Client: The target is a snaclec 5-like protein from Euacanthomorphacea: MNDSAPPLILIRENKTWAEALDYCRENYNDLVSVYDRHIQGWAAEKAKLADSPYVWLGIRYTCTMGFWFWVGGQQPCYENWAQGKGTGDCEMSGAMERAGDSQWFSLSDAQRLNFICSNNTNVD

The starting binder is this nanobody: QVQLQESGGGTVQPGGSLKLSCSAAPERIYRIDEYGWFRQAPGQEREFVAGIFLLFGYTYYADSVKGRFTISRDNAMNAVYLQMNSVKAEDTAVYYCAAVDYGRDLRKIESVSYWGQGTQVTVSS

This is the structural model for those sequences.
């Protein structure tokens, strides 16, 4: 029998991406990694309950290496960027829109948004 | 704030080897994607030497040191190393440990977020 959805927790506090990362890593496991469509579905349901127009995800652009990556290290096979909205640049991170099709947008790290933590640990 | 401390500098003969270490505090640094090394010879500008992207372990080097220097990381010790092999007189410099916050370009000196105090490497017979 497959495991249930990983526990995703919407944090209804507006924080910068870095503050959100710190919060999730101190209180849960990590900012959410949306590496497949099942997790996308679960994250979208949480995002609809947000107070901000977007919620931070655990995806960040490295301008040294020139790619987007999940901070949890998962392979970035699945993408849901809104058309033309996944353009990477220094100090940019990915967020999911609360409304619409719950697509991802590249936004300045400095924006203060609600965010989704995952509590999926590999150790018990 | 991140504090960086270098060690391992000293005098080495041409063709020899030396290993530099950089320790970082606090022990848990969530916001740092990359560590690296810069160096500065007397009368010259500080220049990039080597970097490592922590999550995936990707390493990258200035052309002048490629093939001779190796950057590495010890996750348990929260330390970054620079193994200097086949050293040359032109490698004489103060070596600085460097780190960047997420999203910055370590190869650009103006983008470096944190610096160590430096350790002297002298290549002489």
């Amino acid at each position: 029998m497959n495991d249930s959805a990983p526990p995703l927790i919407l944090i209804r506090e507006n924080k910068t991406w870095a503050e959100a990362l710190d919060y999730c890593r101190e209180n849960y496991n990590d900012l959410v990694s949306v590496y497949d469509r099942h997790i996308q579905g679960w994250a979208a349901e949480k995002a609809k309950l947000a107070d901000s127009p977007y919620v931070w995800l655990g995806i960040r652009y490295t301008c040294t290496m020139g790619f987007w990556f999940w901070v949890g290290g998962q392979q970035p096979c699945y993408e849901n960027w809104a058309q033309g909205k996944g353009t990477g640049d220094c100090e940019m991170s990915g967020a999911m829109e609360r409304a619409g099709d719950s697509q991802w947008f590249s936004l300045s790290d400095a924006q203060r948004l609600n965010f989704i933590c995952s509590n999926n640990t590999n150790v018990d | 704030q991140v504090q960086l401390q270098e060690s391992g500098g000293g005098t080495v003969q041409p063709g020899g080897s030396l290993k530099l270490s950089c320790s970082a505090a606090p022990e848990r640094i969530y916001r740092i994607d990359e560590y690296g090394w810069f160096r500065q010879a007397p009368g010259q500008e500080r220049e990039f030497v080597a970097g490592i992207f922590l999550l995936f372990g990707y390493t990258y080097y200035a052309d002048s040191v490629k093939g001779r220097f190796t950057i590495s990381r010890d996750n348990a010790m929260n330390a970054v190393y620079l193994q200097m092999n086949s050293v040359k007189a032109e490698d004489t410099a103060v070596y600085y440990c460097a780190a960047v916050d997420y999203g910055r370009d370590l190869r650009k000196i103006e983008s470096v977020s944190y610096w160590g105090q430096g350790t002297q490497v002298t290549v002489s017979s």

How does it sit on the target?

Consultant: Every structure and binding effect I describe is inferred by computation rather than measured. Numbering runs sequentially along each chain, with no antibody scheme.

All three of the binder's recognition loops take part. In CDR1, Tyr30 and Arg31 lie against a target helix, where Arg31 forms a salt bridge with target Asp22. Binder Asp33 pairs with target Arg60, and binder Glu34 hydrogen-bonds to target Thr64. In CDR2, Phe53, Leu55, Phe56, Tyr58 and Tyr60 cover a hydrophobic patch around the target's Met65, Phe67, Phe69 and Val71. In CDR3, Tyr102 rests against target Ala18, Arg60 and Asp109, while the residues after it hydrogen-bond to target Thr64 and Glu91.

Client: With F53Y in the binder, is binding tightened or loosened?

Consultant: Greatly loosened, the predictions say. Phe53 nestles among the target's Thr62, Met65, Phe67 and Phe69, whereas the mutant cannot be placed reliably. Tyrosine adds only a hydroxyl, so this largely nonpolar site may lack room or a bonding partner for it. The starting design remains the baseline.

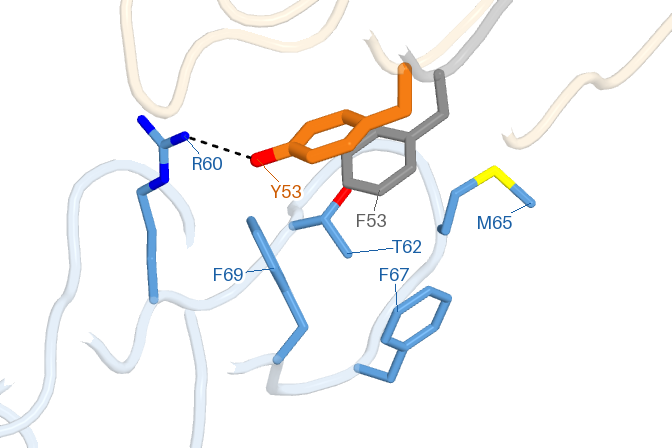
F53Y is shown with the old side chain in gray, the new one in orange, and target residues including Thr62, Met65, Phe67 and Phe69 in blue. In every panel, a dashed line is a polar contact in that particular model; only those that persist from model to model count as bonds in the text.

Client: Would you expect E34D/F56V/Y58V/R107L to help this binder engage the target?

Consultant: No, it should hinder engagement severely, and no dependable bound arrangement emerges. In the baseline, Glu34 and Arg107 hydrogen-bond to target Thr64, and the rings of Phe56 and Tyr58 cover target Phe67. Two valines may leave that patch poorly covered, but no single swap can be blamed.

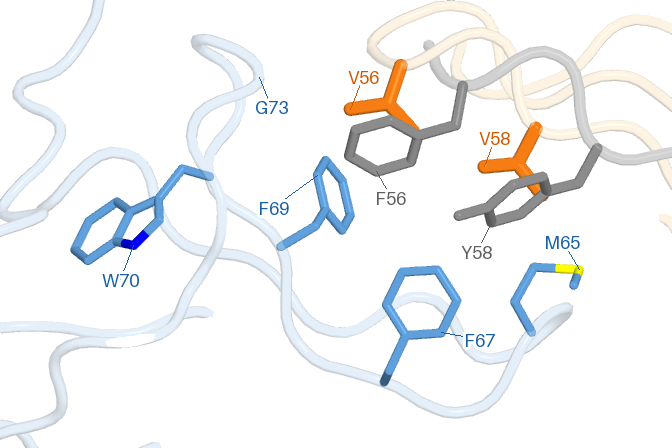
The F56V and Y58V swaps appear beside target Met65, Phe67, Phe69 and Gly73.

Client: What happens to binding if we go with Y102F?

Consultant: It is predicted to improve. Without its hydroxyl, the ring keeps target Ala18 and Arg60 and trades Asp109 for Trp17. Binder Arg107 also settles against target Thr64. A wholly nonpolar ring plausibly suits the neighbouring tryptophan better. This mutant becomes the baseline.

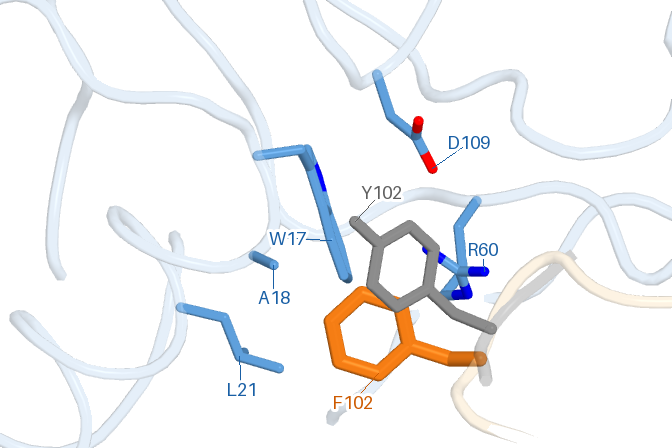
Y102F is shown among target Trp17, Ala18, Arg60 and Asp109.

Client: Does F102L tighten or loosen binding?

Consultant: It loosens it, by the look of the model. Leucine touches target Trp17 and Leu21 but gives up Ala18 and Arg60, and binder Leu106 and Arg107 lose their hydrogen bonds to target Thr64. The broad ring may help seat the rest of the loop, and Phe102 stays.

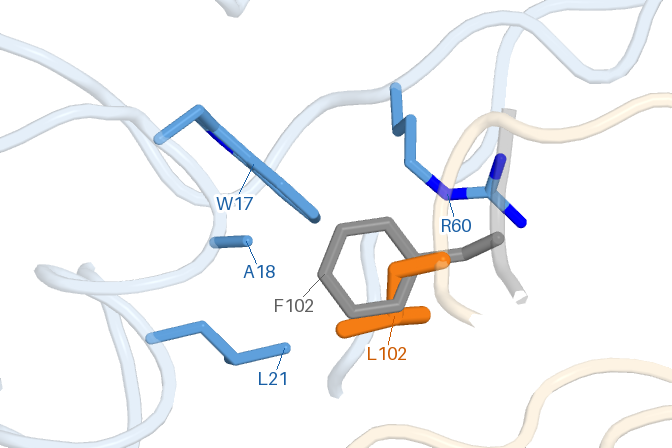
F102L appears with target Trp17, Ala18, Leu21 and Arg60.

Client: Should G103N help engagement?

Consultant: No, it is expected to hinder it. Glycine makes a backbone-to-backbone hydrogen bond with target Glu91, whereas asparagine bonds to target Arg60, Ser93 and Asp109. Binder Arg31 also leaves target Ala18, and binder Arg107 loses its bond to target Thr64. The new bonds apparently fail to repay those losses.

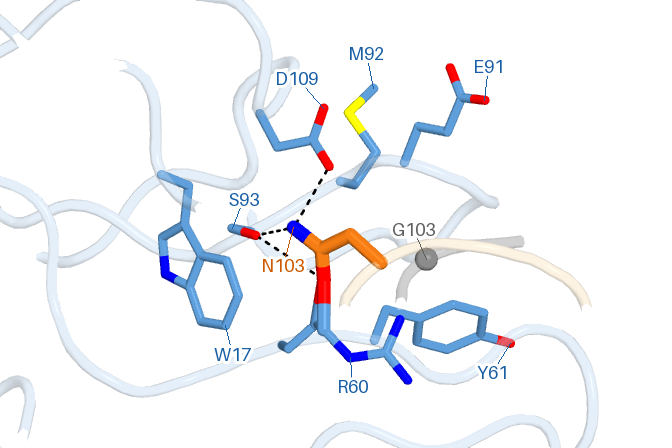
G103N is shown near target Trp17, Arg60, Glu91, Ser93 and Asp109.

Client: What does D105Q do to binding?

Consultant: Predicted binding gets weaker. Asp105 hydrogen-bonds to target Thr64, while the longer glutamine lies against target Cys63 and Cys90 instead. CDR2 contacts shift too, with Tyr58 leaving target Phe67 and Tyr60 leaving target Met65, which suggests that the disturbance spreads beyond CDR3.

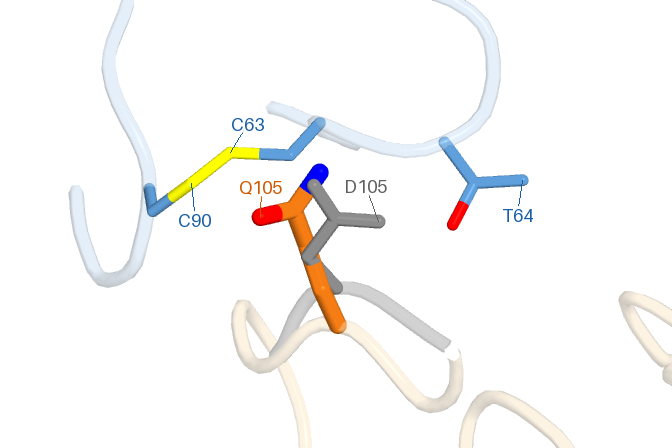
D105Q appears beside target Cys63, Thr64 and Cys90.

Client: With F102I, is the hold tighter or looser?

Consultant: Looser, as modelled. Isoleucine reaches the target's Trp17, Leu21, Arg60 and Phe69 but drops Ala18, and binder Leu106 loses its backbone bond to target Thr64. Leucine at 102 costs that same bond, so ring shape seems to matter beyond hydrophobicity alone.

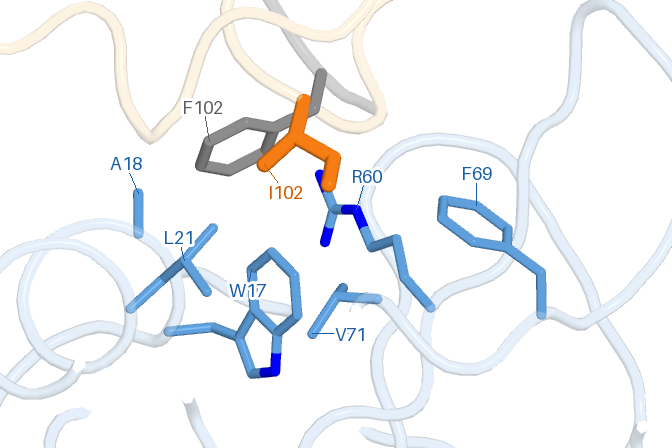
F102I is shown among target Trp17, Ala18, Leu21, Arg60 and Phe69.

Client: Would you expect F53S to help?

Consultant: No, it should hinder engagement badly, and the model finds no convincing placement. A small polar serine probably cannot replace the ring's contact with target Thr62, Met65 and Phe69. Taken with tyrosine, this suggests a site that needs bulk without a hydroxyl.

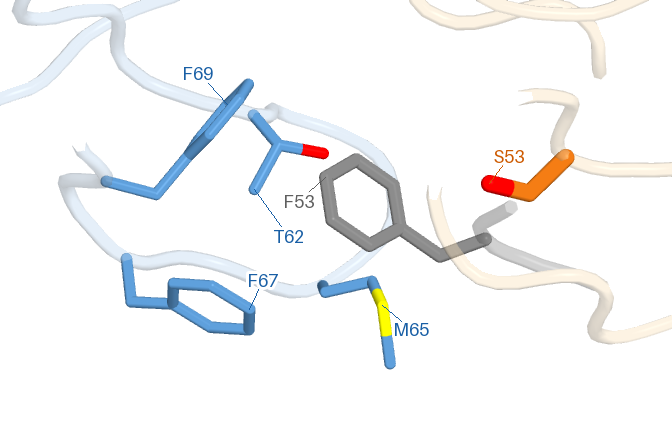
F53S appears with target Thr62, Met65, Phe67 and Phe69.

Client: What happens if we go with L106I?

Consultant: Computed binding weakens. Leu106 bonds to target Thr64 through its backbone, while isoleucine only grazes that residue, although binder Asp105 gains contact with it. Isoleucine branches closer to the main chain, which may disfavour the loop shape that the bond requires.

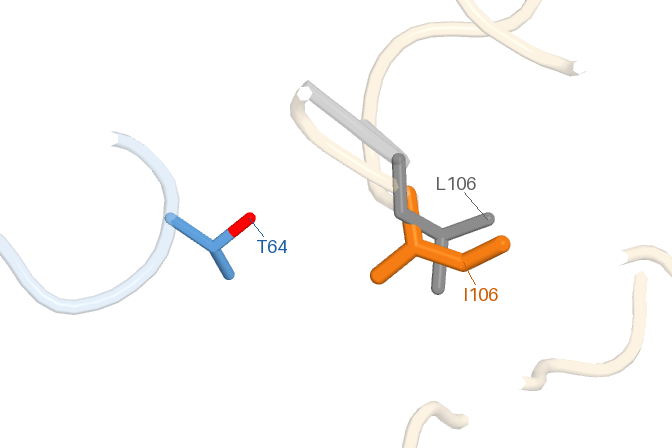
L106I is shown next to target Thr64.

Client: Is binding tightened or loosened by R104G?

Consultant: Loosened, according to the prediction. In this baseline Arg104 merely brushes target Cys63, Thr64 and Glu91, and glycine still brushes the first two, so the contacts explain little. Added flexibility or the loss of a positive charge near target Glu91 could be responsible.

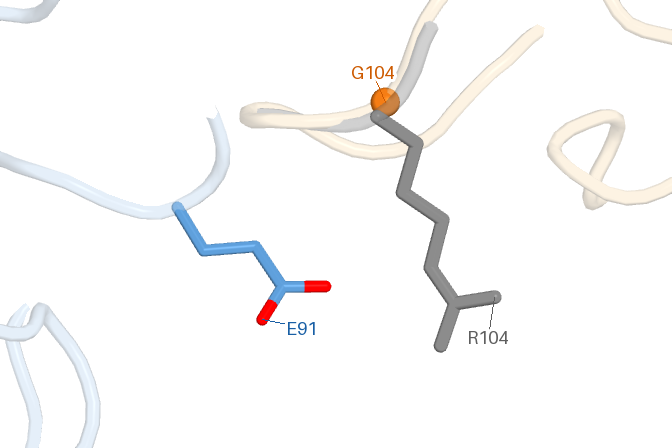
R104G appears beside target Glu91.

Client: Would D105S help the binder engage?

Consultant: No, it should be a large setback, with no trustworthy bound structure. Serine is shorter than aspartate and uncharged, so it may fail to preserve the hydrogen bond to target Thr64 or the local loop shape. The baseline still carries only Y102F.

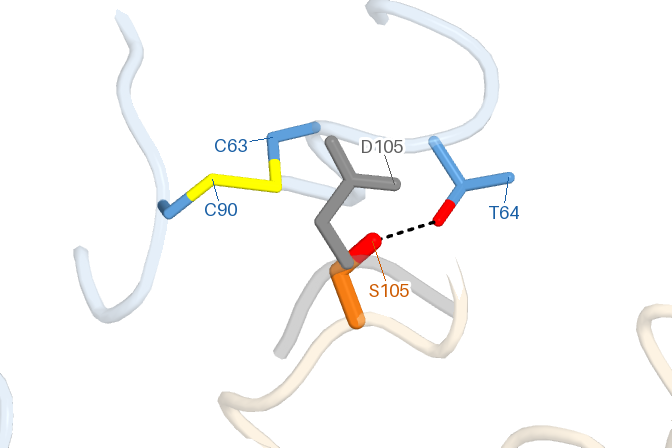
D105S is shown with target Cys63, Thr64 and Cys90.

Client: What happens to binding with E34D/F56L/D105N/R107F?

Consultant: It improves in the predictions. Binder Asp34 and Phe107 rest against target Thr64 without their predecessors' hydrogen bonds, and Asn105 touches target Cys63 instead of bonding to Thr64. Binder Leu56 keeps target Phe67 but loses Phe69 and Gly73. These are mostly losses, so the contacts don't explain the gain, and no swap can be credited alone. All four enter the baseline.

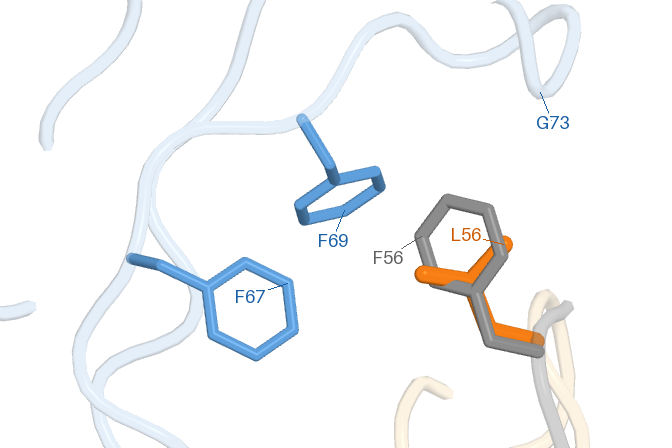
The F56L swap appears against target Phe67, Phe69 and Gly73.

Client: Does Y60W tighten or loosen the binder's hold?

Consultant: It is predicted to loosen it. Tryptophan meets target Thr64 and Met65 just as tyrosine does, but other contacts rearrange. Binder Asp34 gains a hydrogen bond to target Thr64, while binder Phe53 loses target Thr62 and binder Phe102 exchanges target Leu21 for Ala18. The larger ring may nudge the interface out of its better fit.

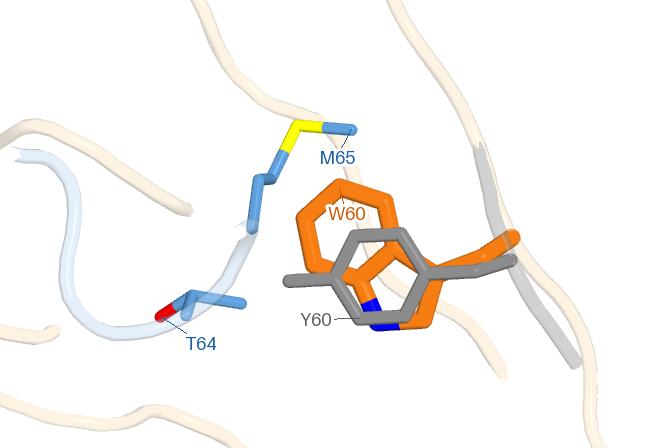
Y60W is shown beside target Thr64 and Met65.

Client: Would you expect D34N to aid engagement?

Consultant: No, it should hinder it. Both side chains touch target Thr64, but neighbouring binder Asp33 loses its salt bridge to target Arg60. New contacts, including a backbone bond from binder Phe102 to that arginine, seem not to compensate. The negative charge at 34 may help organise this region.

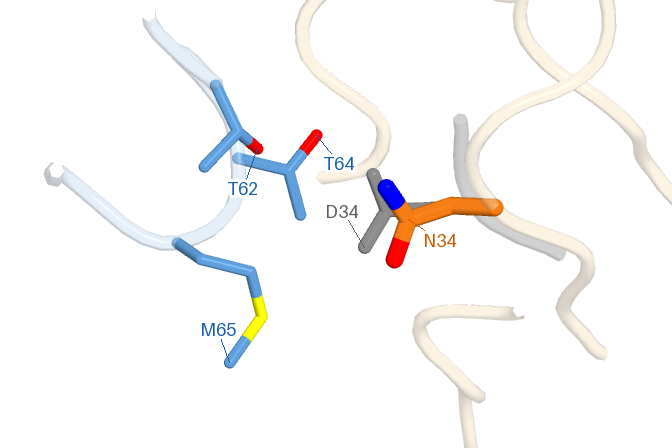
D34N appears with target Thr62, Thr64 and Met65.

Client: What becomes of binding with L55V?

Consultant: Modelled binding improves. Valine touches target Phe69 and Val71, exactly as leucine does, so the contacts offer no explanation. A more compact hydrophobic side chain may simply fit with less strain. Val55 joins the baseline.

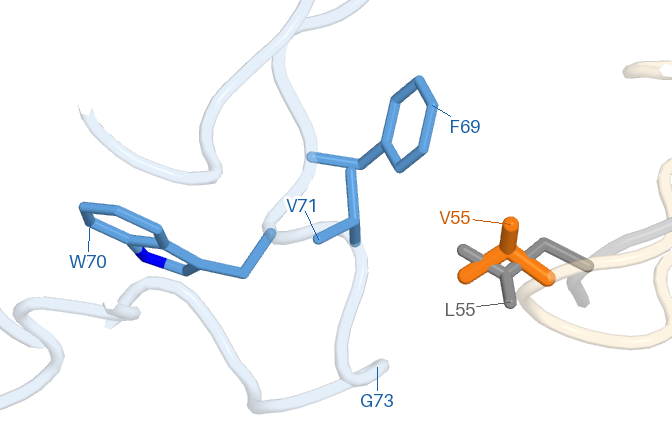
L55V is shown near target Phe69, Trp70, Val71 and Gly73.

Client: With Y30M/R31G/L56F/N105Q, is binding tightened or loosened?

Consultant: Sharply loosened, by the look of the prediction, which settles on no credible complex. In the baseline, Tyr30 and Arg31 hold target Asp22, Leu56 meets target Phe67 and Gly73, and Asn105 meets target Cys63. Glycine cannot make arginine's salt bridge, which is one plausible cost, but the four swaps cannot be separated.

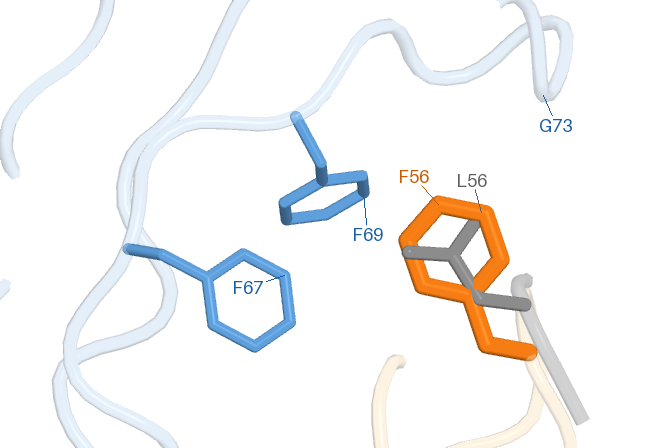
The L56F swap appears beside target Phe67, Phe69 and Gly73.

Client: Would you expect D33E to help this binder engage the target?

Consultant: Yes, it should help. Aspartate's salt bridge to target Arg60 gives way to a glutamate that lies against target Thr62 and hydrogen-bonds to it. Binder Tyr30 also gains hydrogen bonds to target Arg25 and Glu26. The extra reach may let CDR1 settle better along the helix. Glu33 is carried into the baseline.

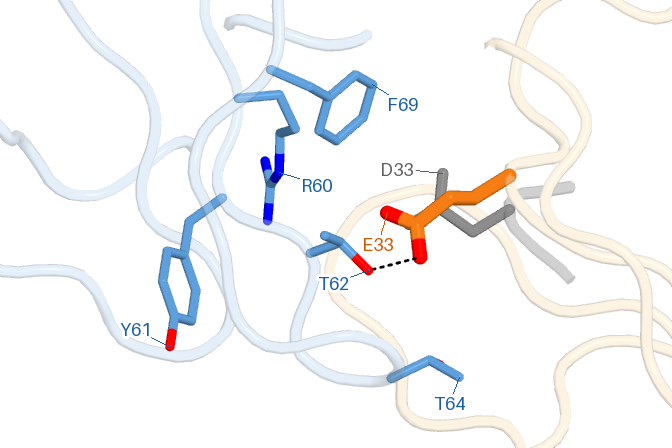
D33E is shown among target Arg60, Tyr61, Thr62 and Thr64.

Client: What happens if we go with N105A?

Consultant: Binding is expected to weaken. Asn105 sits against target Cys63, whereas alanine hardly reaches Cys63 or Thr64. A methyl group is probably too small to support this part of the loop, and Asn105 stays.

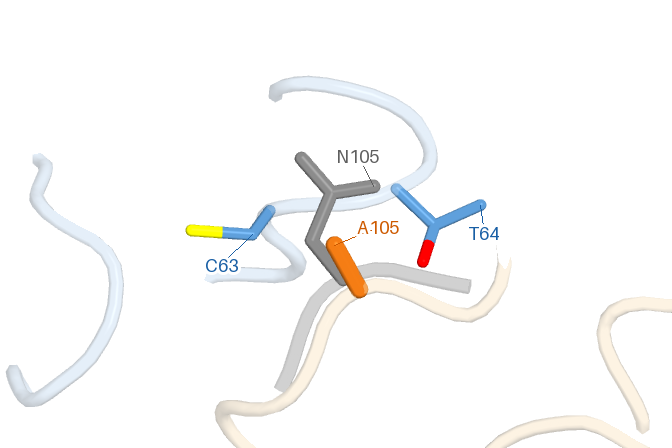
N105A appears next to target Cys63 and Thr64.

Client: Which design is best overall?

Consultant: The one carrying D33E/E34D/L55V/F56L/Y102F/D105N/R107F. It is predicted to bind far better than the start, and its interface is modelled with confidence. Its sequence is: QVQLQESGGGTVQPGGSLKLSCSAAPERIYRIEDYGWFRQAPGQEREFVAGIFLVLGYTYYADSVKGRFTISRDNAMNAVYLQMNSVKAEDTAVYYCAAVDFGRNLFKIESVSYWGQGTQVTVSS

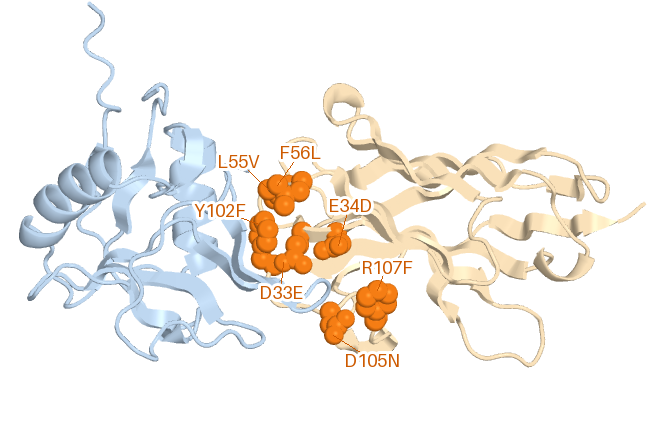
The whole final complex shows the target in pale blue and the binder in pale orange, with side chains that differ from the start as orange spheres.

Client: So what does this target want from a binder?

Consultant: The predictions favor closely fitted hydrophobic cover over the target's Met65, Phe67, Phe69 and Val71. On the binder, that means phenylalanine at 53, a compact valine at 55 and tyrosine rather than tryptophan at 60, alongside Leu56 and Tyr58. At binder 102, facing target Trp17, Leu21 and Arg60, phenylalanine is preferred to tyrosine, leucine or isoleucine.

Around that core, they favor polar groups with suitable reach. Binder Glu33 bonds to target Thr62, an acidic Asp34 sits by target Thr64, and Asn105 meets target Cys63. Binder Arg28, Tyr30 and Arg31 hold the helix bearing target Asp22 and Glu26. Target Thr64 anchors CDR3 through the backbones of Arg104 and Leu106, with Phe107 alongside. The gain with Asp34, Leu56, Asn105 and Phe107 belongs to them as a set.

The predictions argue against hydroxyl-bearing side chains at binder 53, asparagine at 34 or 103, glycine at 104, isoleucine at 106, and side chains at 105 that are longer or shorter than aspartate and asparagine. They also disfavor the combinations that shrink both 56 and 58 to valine or remove Tyr30 and Arg31, though the individual causes there are uncertain.